The target is an LRAT domain-containing protein from bdelloid rotifers. Its binding site is largely helical, with hydrophobic side chains lying among polar and charged ones.

Target sequence: MDYLPFFLKHFDLNLQPSNSEYIDTDLARSYLYPGAHIATSNPYEHFHHGIVVDVDTPEISIIHLWGPTKETGRIQTTTLPIFLAGDKNLLGKKTRRLYLVNYEDDTLEKQQATVDVAKEMLEKADDIKYDLAKLNCESFACFCRNGQWKSEQIDMLKKILLDNVSEIYGKIKDADESNKRHIVSLLRTIPVDALNSKDRELYDELCRSFM

Starting minibinder, 68 residues: MIKFNDDEFMKLDEEEFKEKAIEFVMNSKYKDSDAGKILISMLASDEEFTKEDLEIIASVLALINLLN

Here is the predicted structure of the unmutated complex.
């Protein structure tokens, strides 16, 4: 459990989310939808993340993991104005910028499932059975989004193999036997048509060596 | 230097497996890659893995260990 703060540090490093776009806050209702992953920051501060769950309410409802410290953070419902205001208004700053995080191959079904996950996590917030109580707001939003396209995630993990066939061939003989078995098992699941001719030769030799 | 060892990892209960696997990936050259971020997100999820998913995850961890 103590290693999740390390994960949170990598997601909290003041980075504008990949594949995100700035949204004029006055036009938020035109761009936002239930299940949207949003983020907010000033240029000099850390990004904060949340999930839009209702756009028909007067102030747009957001579920986010938030608190004065990481240790006191909790999953809670808030409104877009409160989400954009932040926990400190240093130097007279007003509303932070609004960003919409875009996901490739998004669907209405994935968006609705994101809302369902966010609401389920809100219902379970007091159980703190998530050793994830140390998760940050970005990790929470990613959980809500990522749980709905797990098969796509598995295919992306296999890309490590596809991109490194030659290096795998050169190193696999020195791997532990159980690790070797796992790697060979993964090799057999990939579509061989994705390999260039040199990598295909190495792939075929690997498969023959472990048949 | 943190390594993935299948015999040690597969003896862990699922929660301990997830914690150790996250630590392993975070100390690998794949921590900032798309695949590494996705893997960490899946491991940090409260969702139970199917047997098939767990096999794929373990295989990817073994692969990262080899390439690291």
């Amino acid at each position: 459990m103590d290693y999740l703060p390390f994960f949170l540090k990598h997601f909290d490093l003041n980075l504008q989310p990949s594949n995100s776009e700035y949204i004029d806050t006055d036009l938020a209702r035109s761009y936002l939808y239930p299940g949207a992953h949003i983020a907010t920051s000033n240029p000099y501060e850390h990004f904060h993340h949340g999930i839009v769950v209702d756009v028909d309410t007067p102030e747009i409802s957001i579920i986010h993991l938030w608190g004065p410290t990481k240790e006191t953070g909790r999953i809670q419902t808030t409104t877009l104005p409160i989400f954009l205001a932040g926990d400190k208004n240093l130097l007279g700053k007003k509303t932070r910028r609004l960003y919409l995080v875009n996901y490739e191959d998004d669907t209405l079904e994935k968006q609705q499932a994101t809302v369902d996950v966010a609401k389920e996590m809100l219902e379970k917030a007091d159980d703190i059975k998530y050793d994830l109580a140390k998760l940050n707001c970005e990790s929470f939003a990613c959980f809500c989004r990522n749980g709905q396209w797990k098969s796509e995630q598995i295919d992306m993990l296999k890309k490590i193999l596809l991109d490194n066939v030659s290096e795998i061939y050169g190193k696999i003989k020195d791997a532990d036997e159980s690790n070797k078995r796992h790697i060979v098992s993964l090799l057999r699941t990939i579509p061989v048509d994705a390999l260039n001719s040199k990598d295909r030769e190495l792939y075929d030799e690997l498969c023959r060596s472990f048949m | 230097m943190i390594k993935f060892n299948d015999d040690e990892f597969m003896k862990l209960d699922e929660e301990e497996f997830k914690e150790k696997a996250i630590e392993f990936v975070m100390n690998s050259k794949y921590k900032d890659s798309d695949a590494g971020k996705i893997l960490i997100s899946m491991l940090a999820s409260d969702e139970e893995f199917t047997k098939e998913d767990l096999e794929i995850i373990a295989s990817v961890l073994a692969l990262i260990n080899l390439l690291n």

Every structure here was predicted, and every outcome was calculated from those models rather than measured.

In the starting model, binder helices 3 and 4 lay against the target stretch from Gln153 to Leu186. Binder helix 1 sat beside target Ser178 and His182, while helix 2 met the target's N-terminal region. Each variant was compared with the baseline, the best design up to that point, which was initially the starting sequence.

## Variant 1: E15D+N65E

E15D+N65E scored level with the baseline and was not kept. Binder position 15, in helix 2, had no persistent target contact as Glu or Asp. Position 65, in helix 4, only grazed target Asn179 as Asn or Glu. With so little contact, changes of length and charge probably had little to act on.

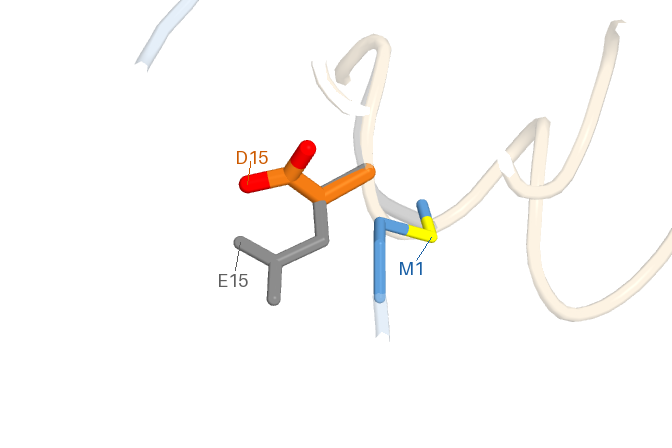
E15D near target Met1, with the old side chain gray, the new one orange and target residues blue. Throughout, dashed lines are the polar contacts of just the one model drawn; a bond that most other predictions lack is treated as absent in the text.

## Variant 2: M26K

The calculation disfavored M26K. Met26, in binder helix 2, had rested against target Phe6, Phe7 and His10, and with lysine the binder could not be placed reliably. Methionine is flexible and nonpolar, a good partner for aromatic rings. Lysine is similarly long but ends in a charge, which was probably costly to bury there.

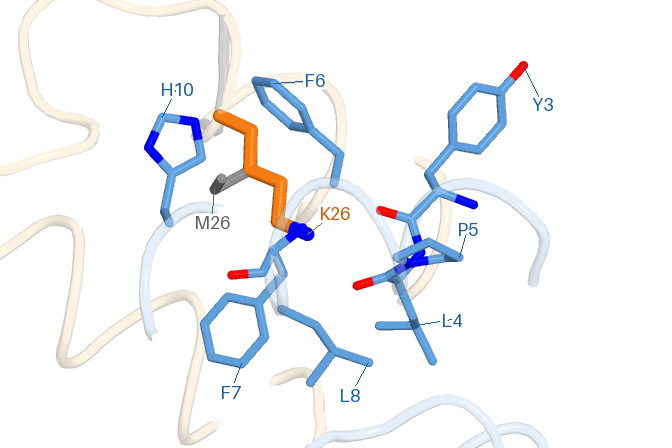
M26K overlaid on the baseline pose, near target Phe6, Phe7 and His10.

## Variant 3: D46A

D46A made no appreciable difference, and the baseline stood. Neither Asp nor Ala at this binder loop position held a steady contact with the target. The pose shifted and binder Ile40 left target Phe7, apparently at little cost.

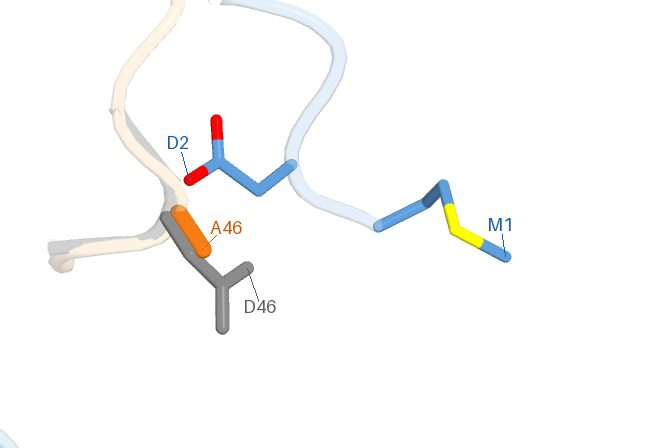
D46A with target Met1 and Asp2.

## Variant 4: L66F+L67F

L66F+L67F scored far below the baseline. At the end of binder helix 4, Leu66 had nestled among target Ile168, Lys171, Ile172 and Ile183, while Leu67 lay against target Asn164 and Glu167. The variant gave no dependable pose. Phenylalanine preserves hydrophobicity but adds a large, rigid ring, so crowding is a plausible cause, although this pair alone could not show which substitution was responsible.

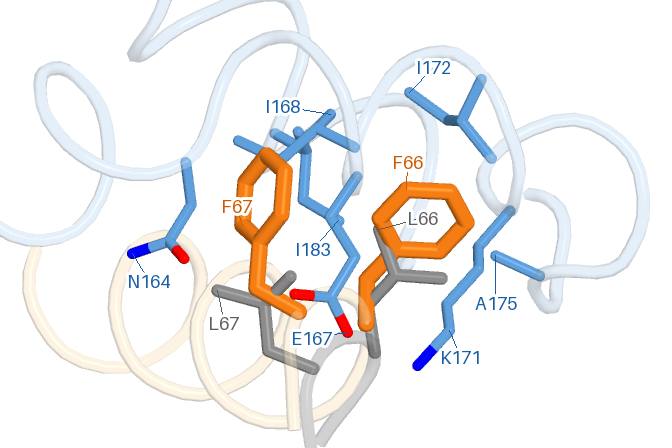
L66F+L67F overlaid on the baseline pose, near target Asn164, Glu167, Ile168, Lys171, Ile172 and Ile183.

## Variant 5: Y30L+E47Y

Y30L+E47Y was disfavored by the calculation. Both positions lay in binder loops, where Tyr30 had leaned on target Ile160 and Glu47 had only brushed target Lys150. The new complex was too uncertain to read contacts from. Losing the tyrosine's broad surface may have mattered, but its effect could not be separated from that of E47Y.

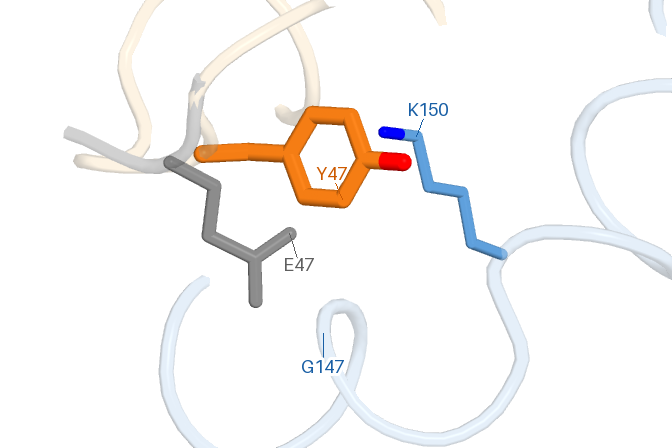
E47Y overlaid on the baseline pose, near target Gly147 and Lys150.

## Variant 6: E19L+I56V

E19L+I56V came out about even with the baseline and was set aside. In binder helix 2, Glu19 had scarcely reached target Tyr3, whereas Leu19 met target Leu4 and Phe7. In helix 4, the smaller Val56 retained the contact with target Ile154.

The pose also shifted. Binder Glu15 gained a hydrogen bond to the backbone of target Tyr3 but approached the like charge of target Asp2, and binder Ile40 lost target Phe7. Gains and losses may have cancelled.

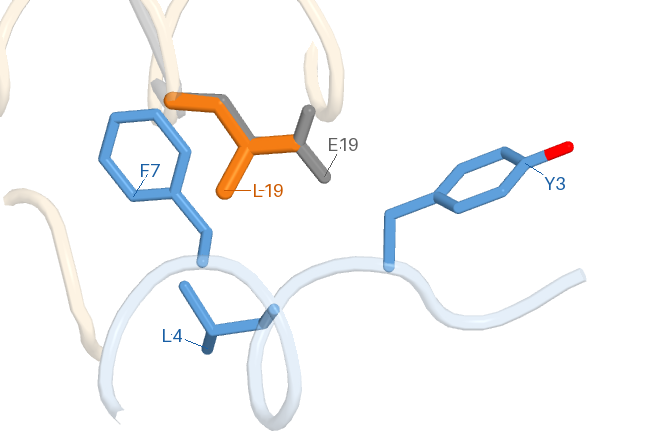
E19L with target Tyr3, Leu4 and Phe7.

## Variant 7: Y30H

Y30H was strongly disfavored. It replaced the binder loop tyrosine that lay on target Ile160, and no trustworthy pose emerged. Histidine is aromatic but smaller and more polar, so it may cover an aliphatic side chain poorly. Both replacements at position 30 were consistent with a preference for a large ring, though only this one tested the position alone.

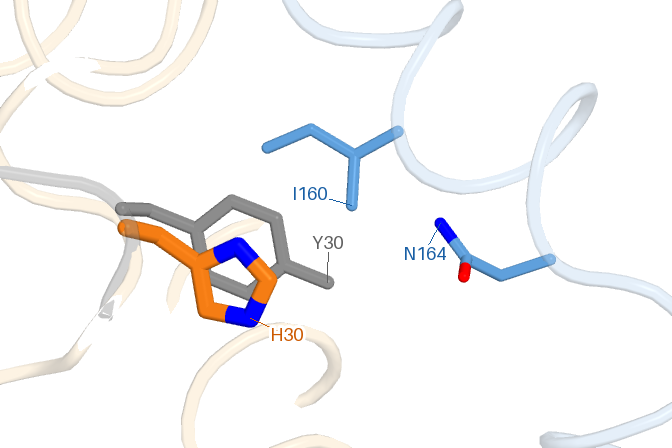
Y30H overlaid on the baseline pose, near target Ile160 and Asn164.

## Variant 8: L67F

On its own, L67F scored far below the baseline. Binder Leu67 had fitted against target Asn164 and Glu167, and phenylalanine left the binder's placement uncertain, perhaps because the ring did not fit beside that target helix. L67F was therefore enough to produce a drop like that of variant 4, leaving the effect of L66F unknown.

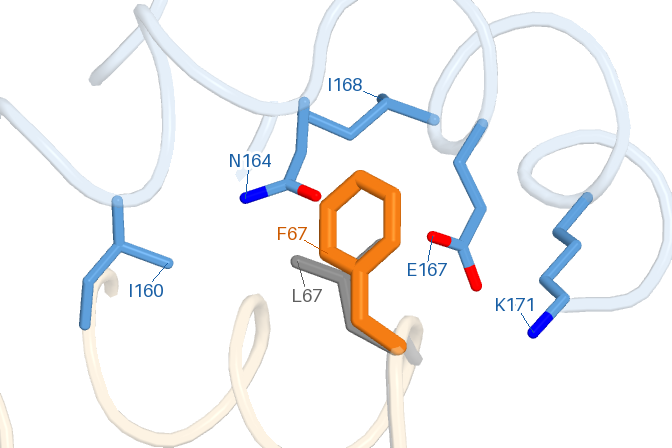
L67F overlaid on the baseline pose, near target Asn164, Glu167 and Ile168.

## Variant 9: I56L+V60F

I56L+V60F scored above the baseline and replaced it. In binder helix 4, Val60 had touched only target Leu157, whereas Phe60 also reached target Lys158 and Leu186. One turn away, Ile56 had pressed on target Ile154, but Leu56 only skimmed Ile154 and Leu186. As the pose adjusted, binder Leu63 also gained target Leu186.

Fuller coverage of this hydrophobic surface by the ring is a reasonable explanation, but neither substitution was tested alone. Both were carried forward.

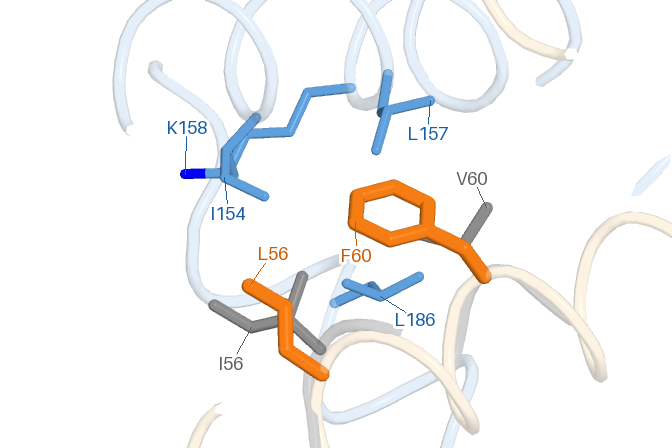
I56L+V60F with target Ile154, Leu157, Lys158 and Leu186.

## Variant 10: S41T

S41T was neither favored nor disfavored against the new baseline, so serine stayed. Ser41, in binder helix 3, had lightly touched target Leu8, Leu13 and Leu15. Thr41, with its extra methyl group, contacted target Leu4 and made a backbone hydrogen bond to target His46. The exchange of partners brought no clear predicted benefit.

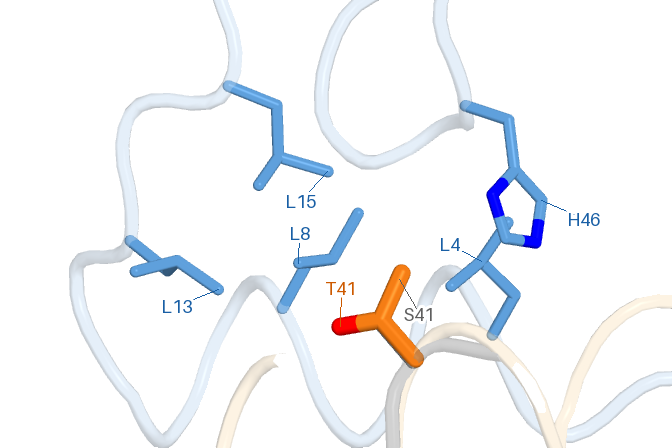
S41T with target Leu4, Leu8, Leu13, Leu15 and His46.

## Variant 11: D6L

D6L scored below the baseline. Asp6, in binder helix 1, had lain against target Ser178 and His182 and hydrogen-bonded to the histidine. Leu6 touched both, along with target Asn179, but its side chain could not form that bond. The pose shifted, and binder Phe4 lost its packing and backbone hydrogen bond with target Asn179. The added nonpolar contact apparently did not repay these losses.

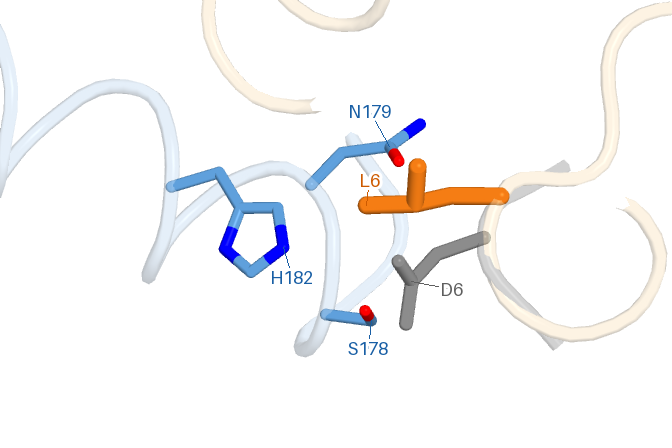
D6L with target Ser178, Asn179 and His182.

## Variant 12: I22V+S45E

With I22V+S45E, the result was essentially unchanged, and neither substitution was kept. In binder helix 2, Ile22 had contacted target Leu4, while Val22 contacted target Phe7. In a binder loop, Ser45 had no lasting partner, whereas the longer Glu45 lay against target His46 and hydrogen-bonded to it. The contacts did not explain why this extra bond gave no advantage.

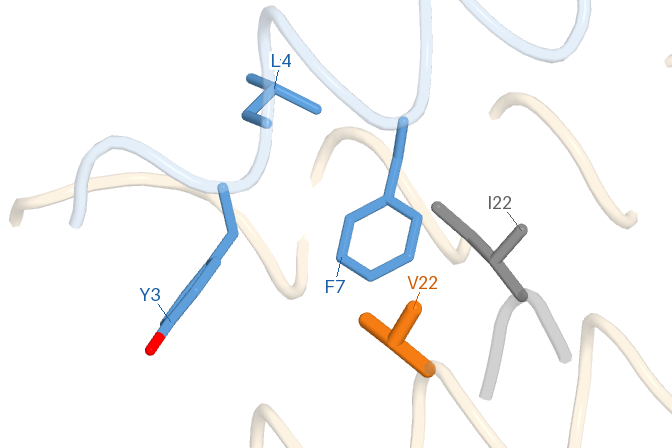
I22V with target Tyr3, Leu4 and Phe7.

## Variant 13: D6F

The calculation favored D6F, which joined I56L+V60F in the baseline. Binder Phe6 gave up the aspartate's hydrogen bond to target His182 but still lay against that residue, and its backbone bonded to target Asn179. Its neighbors gained hydrogen bonds too, binder Asn5 with target Asp176 and binder Asp7 with target Ser178, although binder Ser59 lost its bond to target His182.

Since leucine had been disfavored here, hydrophobicity alone is an unlikely explanation. A flat ring against the histidine may have seated the start of helix 1 better for hydrogen bonding.

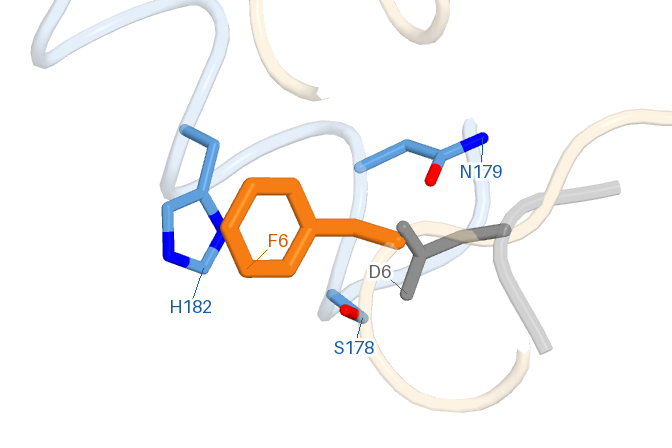
D6F with target Ser178, Asn179 and His182.

## Variant 14: F6Y

F6Y scored on a par with the baseline, and Phe6 remained. Binder Tyr6 preserved both the contact with target His182 and the backbone hydrogen bond to target Asn179. This suggested that the ring was the useful feature and that the hydroxyl added little.

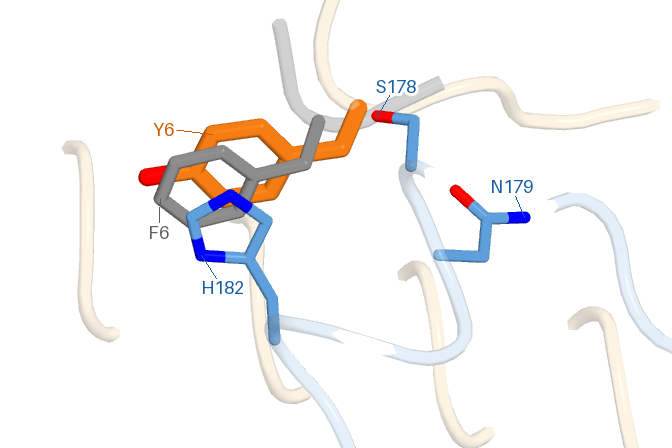
F6Y with target Ser178, Asn179 and His182.

## Variant 15: D7S+A62Y

D7S+A62Y fell far below the baseline. Asp7, in binder helix 1, had hydrogen-bonded to target Ser178 and formed a salt bridge with target Arg181, while Ser7 held no stable contact. In helix 4, Ala62 had sat against target Asn179 and Ile183, and Tyr62 added target Ile172 and His182.

Binder Phe4, Asn5 and Phe6 all lost their hydrogen bonds to the target. Removing the acid, wedging in a large ring, or both could have loosened this segment.

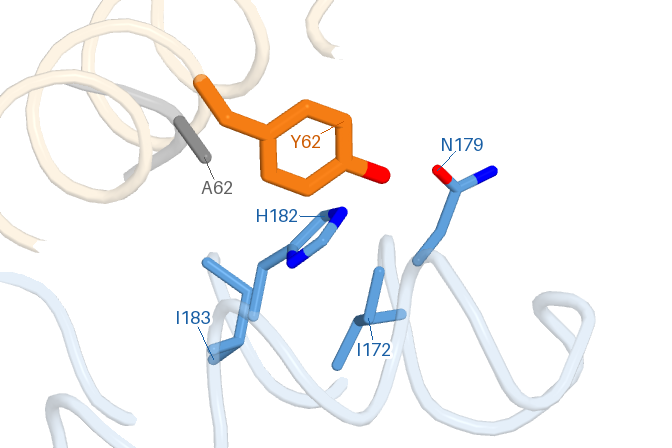
A62Y with target Ile172, Asn179, His182 and Ile183.

## Variant 16: A44G+A62L

The calculation heavily disfavored A44G+A62L. Ala44, in binder helix 3, had touched target Leu8. Glycine lost that contact, and it also tends to destabilize helices. Binder Leu62 kept target Asn179 and Ile183 and added His182, but the pose moved and binder residues 4 to 6 again lost their hydrogen bonds.

The same loss with two different large residues suggested that bulk at position 62 displaced the binder's N-terminal segment, though neither variant isolated that position.

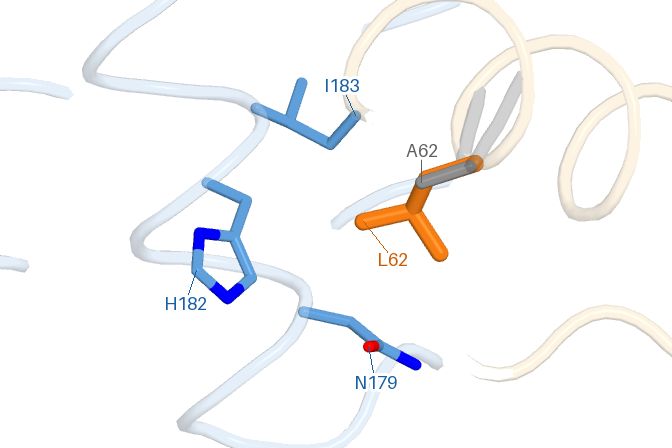
A62L with target Asn179, His182 and Ile183.

## Variant 17: L67E

L67E scored far below the baseline. Where binder Leu67 had lain against target Asn164 and Glu167, Glu67 formed a salt bridge with target Lys171 but also sat near the negative charge of target Glu167. The pose shifted, and distant binder Asp7 lost its salt bridge with target Arg181. Repulsion and lost packing probably outweighed the new ion pair. Together with L67F, this pointed to a need for a moderately sized, uncharged side chain.

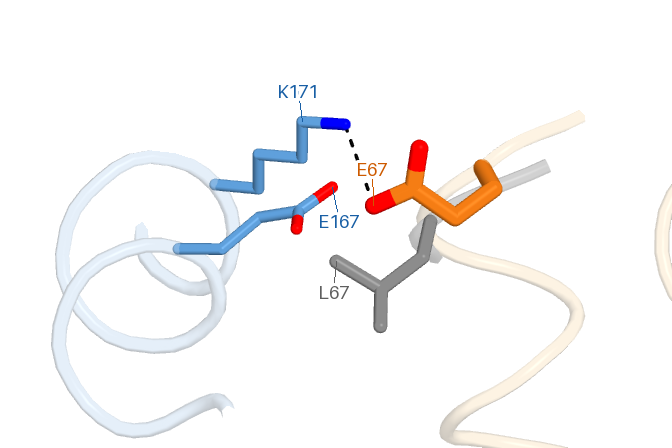
L67E with target Glu167 and Lys171.

## What the predictions favor

The best design overall carried D6F+I56L+V60F. It scored far above the start, and its interface was predicted with confidence.

Final sequence: MIKFNFDEFMKLDEEEFKEKAIEFVMNSKYKDSDAGKILISMLASDEEFTKEDLELIASFLALINLLN

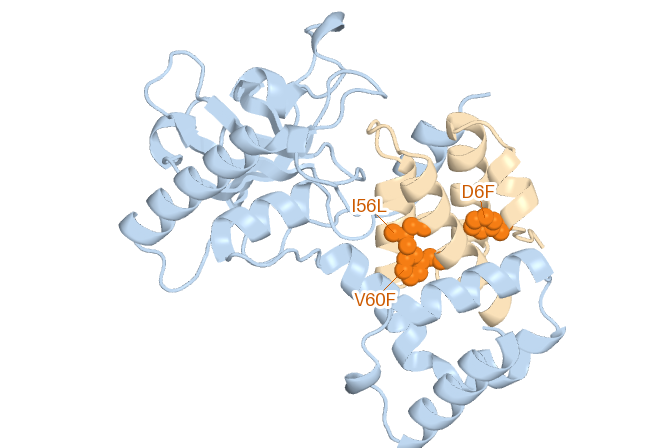
The final complex, with the target pale blue, the binder pale orange and the side chains of D6F+I56L+V60F as orange spheres.

The predictions favor a hydrophobic face on binder helix 4, where Phe60, Leu63, Ile64 and Leu66 covered the target surface from Leu157 to Leu186, supported by Ile38 and Leu39 in binder helix 3. Much of that face was seen only in the models and never varied, and phenylalanine at position 60 was favored in combination with leucine at 56. They also favor an aromatic ring at binder position 6 against target His182, with the surrounding hydrogen bonds to target Asp176, Ser178 and Asn179 intact and binder Asp7 paired with target Arg181.

Elsewhere on the binder, the calculations support keeping nonpolar Met26 against the target's N-terminal aromatic residues, the large ring of Tyr30, the medium aliphatic side chain of Leu67 and, less certainly, the small Ala62. They argue against lysine at 26, histidine at 30, leucine at 6, phenylalanine or glutamate at 67, and probably bulk at 62. Added contacts around binder positions 19, 41 and 45 brought no clear gain in predicted binding, so any new contact is best weighed against what changes across the rest of the interface.